# Minibinder swaps against ribosomal protein uS11

The target was uS11, a protein of the small ribosomal subunit, from Dictyoglomus turgidum.

Target sequence: MAKKKRTRGPKKEKRIVPVGVAHINSTFNNTIVTITDPEGNVLTWGSGGTAGFKGTKKGTPFAAQLAAEMAAKKAISEYGMKKVDVLVKGPGPGRETAIRALQAAGLEISLIKDVTPIPHNGCRPPRRRRV

The site was a face of β-strands and adjoining loops, bordered by helices. A 68-residue minibinder met it mainly through its third strand and its helix.

Starting binder: GPEKYTVKEFIDKDGNIVRYEIYDSDGELVFDKEMKDNERNRKTMREIFEEYEKDGIEIIIERYYLNQ

This is the structural model for those sequences.
Amino acid sequence: MAKKKRTRGPKKEKRIVPVGVAHINSTFNNTIVTITDPEGNVLTWGSGGTAGFKGTKKGTPFAAQLAAEMAAKKAISEYGMKKVDVLVKGPGPGRETAIRALQAAGLEISLIKDVTPIPHNGCRPPRRRRV
Amino acid sequence: GPEKYTVKEFIDKDGNIVRYEIYDSDGELVFDKEMKDNERNRKTMREIFEEYEKDGIEIIIERYYLNQ
């Protein structure tokens, strides 16, 4: 007697996003990890708060680890994500820990960039005159 | 005492929110992102604001209209 694994009814097309961008915002008070597709649509996110921490404990390396793990696991399971570029911001102690957690969850990291923001109202770029 | 975070929403000439910045009560930037304005991204930002509010943090929204 053959029994098939029970499946749900047909679903709409699954979206597969094999390459994305992980944005890590880490401060002493919280770490927020956002994972997007290449066009900037947020697919998943995690934070010290979603990991169950409150107050300044949200900025600890452990909270950052859990935040990154939560976001990465969902990106992998729901979107089939394989690789990310990592854009990291802020001085918090969880920066490196969050990056490591993305990798440990199964994402390949293609690039790591510190992109600490400059407030809006910047100057025009200088003209280029040489190589 | 209760903390206040400031969210700056940067809005283009068509009414799209194109960038978010979140500042903590000490004025430190704790989150920022240039984002496509769509329902998914707005929902994500709402969820992030709500997480802070669950921790007792008041969210103050300031809107900056860009001239393009």

All structures and effects on binding reported here came from computation, not experiment. Each mutant was built from and compared with the reference, the best design up to that point. Swaps always name binder residues.

## 1. Asp24Asn, Asp55Asn and Leu66Lys

These swaps presumably made the binder inferior to the reference, and left its pose uncertain. Loop residue Asp24 had hydrogen-bonded to target Asn29, helical Asp55 had formed a salt bridge with target Lys58, and Leu66 had no steady contact. Neutral asparagine cannot keep that bridge, one possible cost among several.

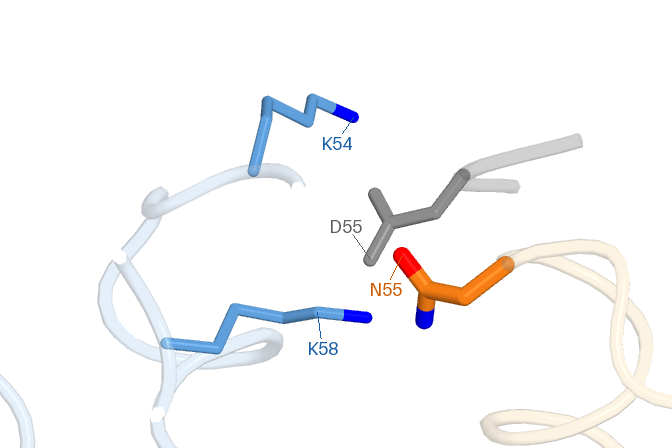
Asp55Asn near target Lys54 and Lys58, with the old side chain gray, the new one orange and target residues blue. Here and below, any dashes link polar atoms that lie close in one sampled model; the description keeps to bonds found in a majority of the models.

## 2. Leu29Gln and Lys36Asn

Scoring placed these loop swaps below the reference, with no reliable pose. Leu29 had grazed target Thr27 and Pro117, while Lys36 had paired with target Glu39. Losing either the nonpolar surface or the positive charge could have hurt.

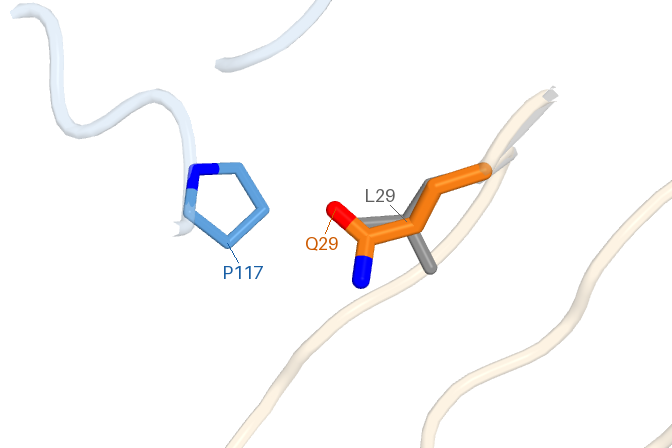
Leu29Gln near target Pro117, laid onto the earlier pose.

## 3. Tyr5Trp and Asn41Arg

The short version for this pair: likely worse binding, in an unresolved pose. Tyr5, in the first strand, had only brushed target Asn29. Helical Asn41 had hydrogen-bonded to the backbone of target Val42, a close approach that may not suit a long arginine.

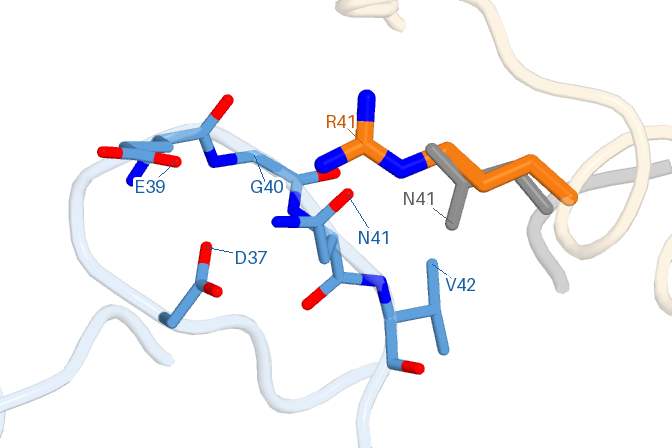
Asn41Arg near target Glu39, Gly40, Asn41 and Val42, laid onto the earlier pose.

## 4. Tyr5Val, Leu29Lys and Tyr52Ser

This mutant was presumably a poorer binder than the reference and could not be placed reliably. Tyr5 and Leu29 had been marginal contacts, but helical Tyr52 had hydrogen-bonded to target Asn30 and rested on target Ile32. Removing its ring was a plausible, though unisolated, cause.

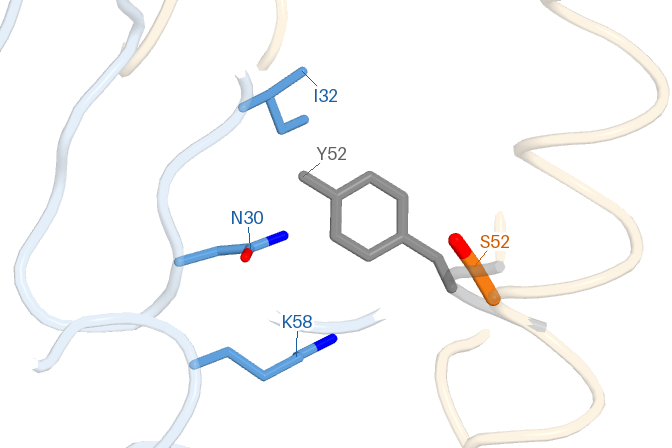
Tyr52Ser near target Asn30, Ile32 and Lys58, laid onto the earlier pose.

## 5. Glu28Asp and Lys54Asn

The prediction for these swaps fell below the reference and gave no dependable pose. Loop residue Glu28 had no steady contact and helical Lys54 had only skimmed the target's own Lys54, so contacts did not explain the result.

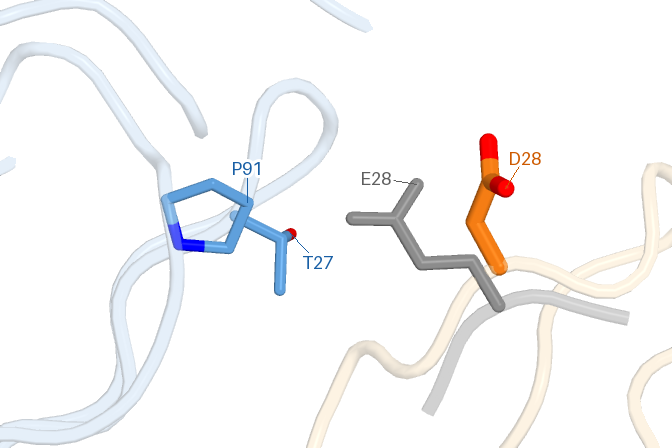
Glu28Asp near target Thr27 and Pro91.

## 6. Arg40Lys

In short, Arg40Lys likely weakened binding, and the pose became uncertain. Arg40, in the helix, had hydrogen-bonded to target Tyr79 and the backbone of target Val42. Lysine keeps the charge but offers fewer hydrogen-bond donors, which may have mattered in this background.

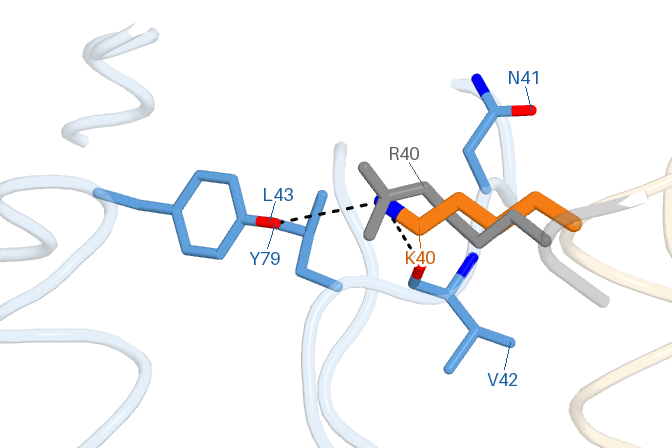
Arg40Lys near target Val42, Leu43 and Tyr79.

## 7. Phe10Met

Phe10Met presumably left the binder inferior to the reference, without a settled pose. This first-strand residue had made no steady target contact, so the interface offered no explanation.

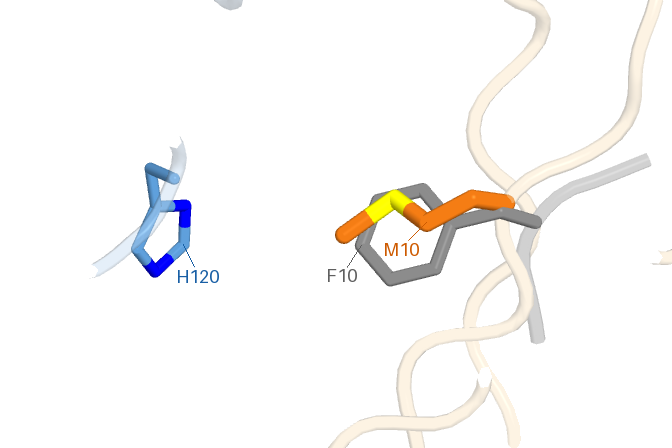
Phe10Met near target His120.

## 8. Arg40Tyr

Scoring put Arg40Tyr below the reference, with its placement unresolved. A rigid, neutral ring may have been unable to reproduce arginine's hydrogen bonds to target Val42 and Tyr79.

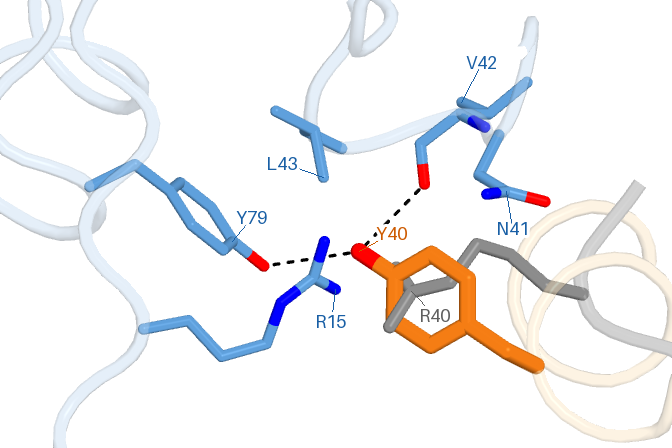
Arg40Tyr near target Val42, Leu43 and Tyr79.

## 9. Thr44Trp

The verdict on Thr44Trp: likely worse binding, and no trustworthy pose. Helical Thr44 had nestled against target Val42 and Trp45, where an indole was probably too bulky.

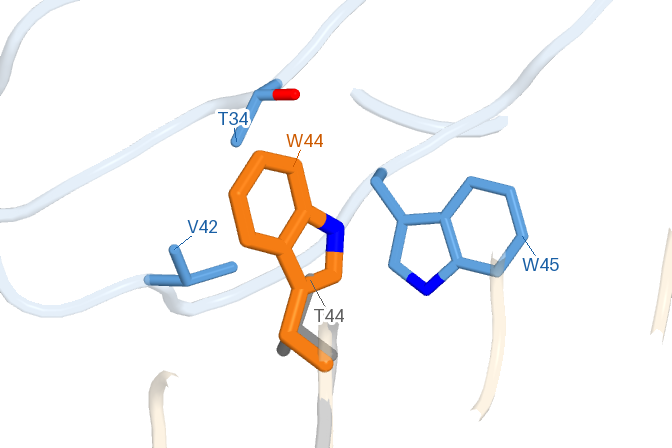
Thr44Trp near target Thr34, Val42 and Trp45.

## 10. Lys33Leu

Lys33Leu presumably made the binder far superior to the reference. In the third strand, Lys33 had hydrogen-bonded to target His23 and lain against it. Leucine gave up the bond but packed on both His23 and target Thr34, suggesting that this patch preferred nonpolar bulk to a charge.

The pose also shifted. Binder Lys36 gained a backbone hydrogen bond with target Gly40, and binder Arg40 and Asn41 settled against target Leu43 and Val42, respectively. Binder Asp24 and Tyr52 lost their hydrogen bonds to target Asn29 and Asn30. This mutant became the reference.

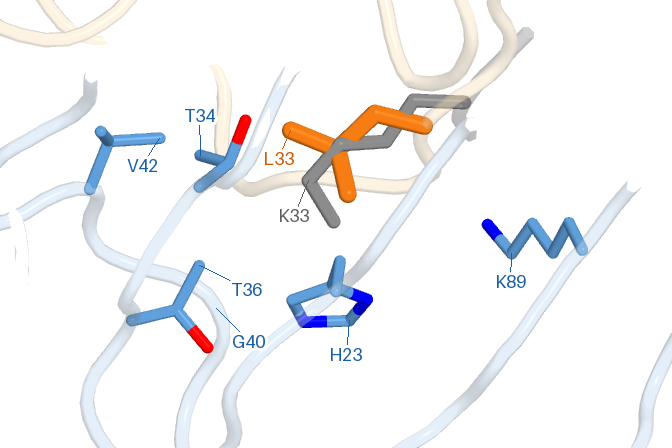
Lys33Leu near target His23, Thr34, Thr36 and Val42.

## 11. Glu28Lys and Glu51Asp

Scoring placed this pair above the reference, and both swaps were kept. Position 28 made no steady contact before or after. In the helix, the shorter Asp51 retained glutamate's hydrogen bond to target Ser47 and salt bridge with target Lys58, while trading contacts with target Asn30 and Gly49 for packing on target Trp45. Binder Lys36 lost its bridge to target Glu39. Neither swap could be credited alone.

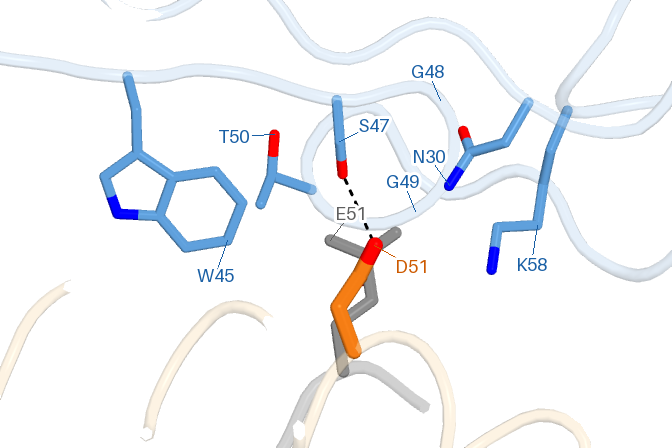
Glu51Asp near target Asn30, Trp45, Ser47 and Lys58.

## 12. Leu33Tyr, Glu47Leu and Tyr52Phe

The short version here: likely far worse binding, with no credible pose. Tyrosine may have crowded Leu33's place on target His23 and Thr34. Leucine could not replace the hydrogen bond from helical Glu47 to target Trp45. Phenylalanine kept the ring that had met target Ile32, but the individual effects could not be separated.

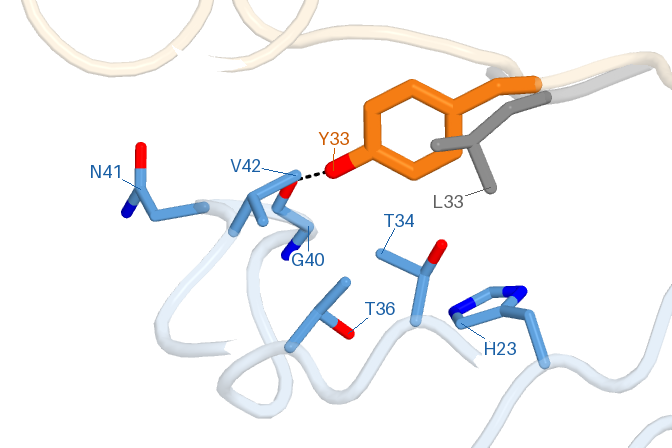
Leu33Tyr near target His23, Thr34 and Thr36.

## 13. Val7Ala, Arg40Lys and Lys54Asp

These swaps presumably made the binder superior to the reference, and all were carried forward. Positions 7, in the first strand, and 54 had no steady contact in either form. Lys40 kept the hydrogen bonds to target Val42 and Tyr79 but lost arginine's bond to the backbone of target Leu43. Binder Asp51 exchanged packing on target Trp45 for a hydrogen bond to target Asn30.

Arg40Lys had fared worse alone in mutant 6, so either the shifted pose accommodated it or its companions offset a cost. Asp54 might have complemented nearby positive charge on the target.

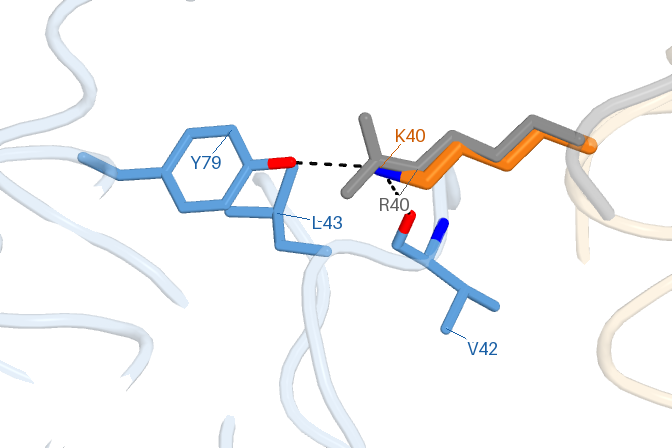
Arg40Lys near target Val42, Leu43 and Tyr79.

## 14. Tyr65Gln

Scoring left Tyr65Gln about level with the reference, and it was not kept. This fourth-strand position went from grazing target Cys123 to a backbone hydrogen bond with it, and binder Tyr64 came to rest on target Arg124. These peripheral additions brought no clear predicted benefit.

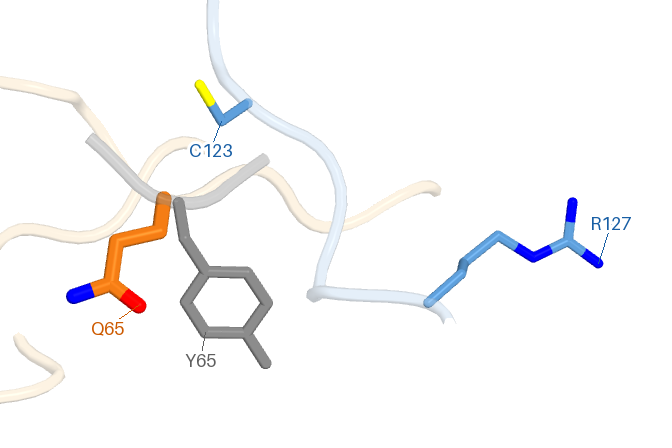
Tyr65Gln near target Cys123 and Arg127.

## 15. Asp55Ser

In brief, Asp55Ser likely made binding far worse. Aspartate had hydrogen-bonded to the backbone of target Gly55, packed against target Lys58 and formed a salt bridge with it. Serine managed only a hydrogen bond to Lys58. This single swap pointed to a need for the carboxylate, consistent with mutant 1, which included Asp55Asn.

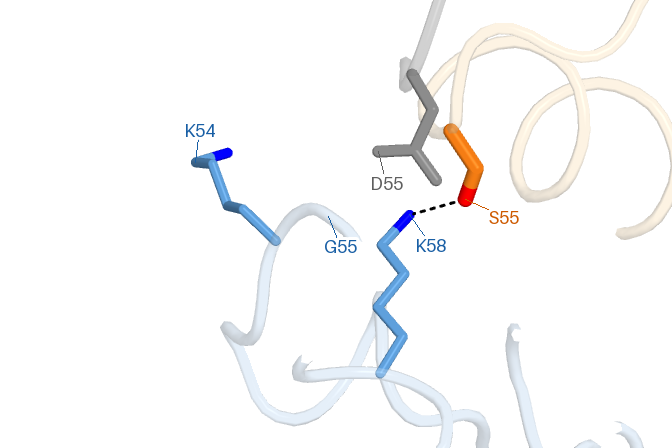
Asp55Ser near target Lys54, Gly55 and Lys58.

## 16. Met35Leu and Glu58Lys

This pair presumably improved on the reference, and replaced it. In the third strand, Met35 had merely brushed target Gly40, whereas Leu35 packed against target Val42. In the fourth, position 58 lost a faint contact with target Arg130, and elsewhere binder Asp32 left target Pro117. The new hydrophobic contact was a plausible source of the gain, but was not tested alone.

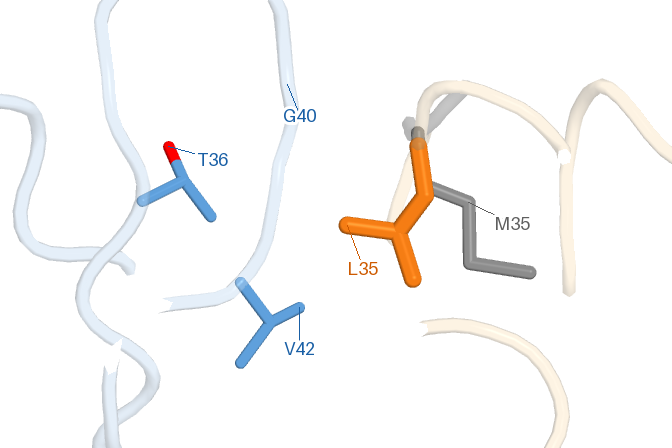
Met35Leu near target Thr36, Gly40 and Val42.

## 17. Phe31Val and Thr44Val

Scoring put these swaps roughly level with the reference, which stayed unchanged. Val44, similar in shape to threonine, preserved the packing on target Val42 and Trp45. In the third strand, Val31 still touched target Asn25 but lost phenylalanine's reach to target Ile32. Binder Tyr52 moved from Ile32 to target Asn30, and binder Leu33 lost target Thr34.

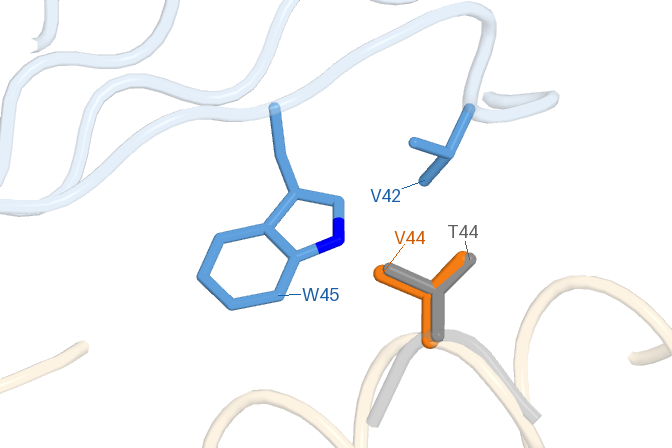
Thr44Val near target Val42 and Trp45.

## 18. Thr44Gln and Tyr65Ser

The short version for these swaps: likely far worse binding. Gln44 kept contact with target Val42 but lost target Trp45, while binder Leu35 and Ile48 came away from target Val42 and Ile32, respectively. Ser65 only grazed target Gly122, where tyrosine had made no steady contact. A longer polar side chain at 44 probably disturbed the packing, though Tyr65Ser could have contributed.

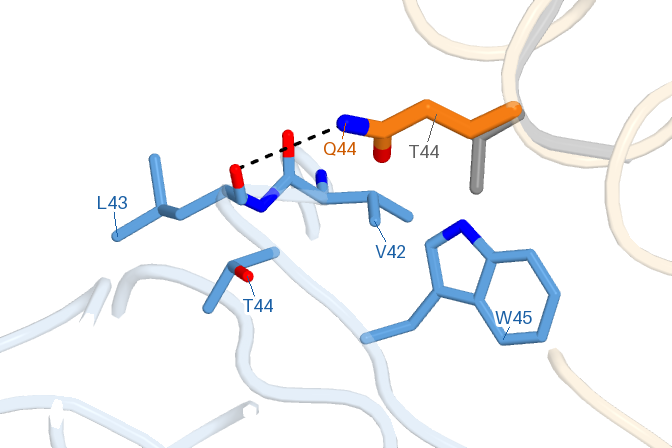
Thr44Gln near target Val42, Leu43 and Trp45.

## The final design

Mutant 16 was the overall best, predicted to bind far better than the start through a confidently modelled interface. It carried Val7Ala, Glu28Lys, Lys33Leu, Met35Leu, Arg40Lys, Glu51Asp, Lys54Asp and Glu58Lys.

Final binder: GPEKYTAKEFIDKDGNIVRYEIYDSDGKLVFDLELKDNEKNRKTMREIFEDYEDDGIKIIIERYYLNQ

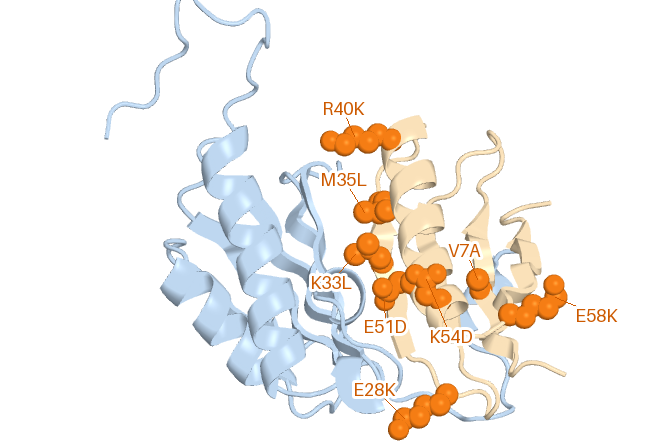
The final complex, with the target pale blue, the binder pale orange and side chains that differ from the start as orange spheres.

## What the target wanted

Along the binder's third strand, the predictions favored leucine at 33, against target His23 and Thr34, the clearest single gain. Leucine at 35, against target Val42, had less direct support. Asp32, never swapped, anchored the strand through backbone hydrogen bonds to target Asn25 and Lys89 and a salt bridge with Lys89.

On the helix, they favored a compact, branched residue at 44, threonine or valine, with Ile48 and Tyr52 covering the patch around target Ile32 and Trp45. Polar groups ringed this core: Lys40 and Asn41 bonded to the backbone of target Val42, and Glu47 to target Trp45. Asp51 and Asp55 both paired with target Lys58, and the acid at 55 appeared especially important.

The predictions argued against neutralizing position 55, enlarging position 44 or putting tyrosine at 40. Tyrosine at 33 and serine at 52 were also suspect, though tested only in combination.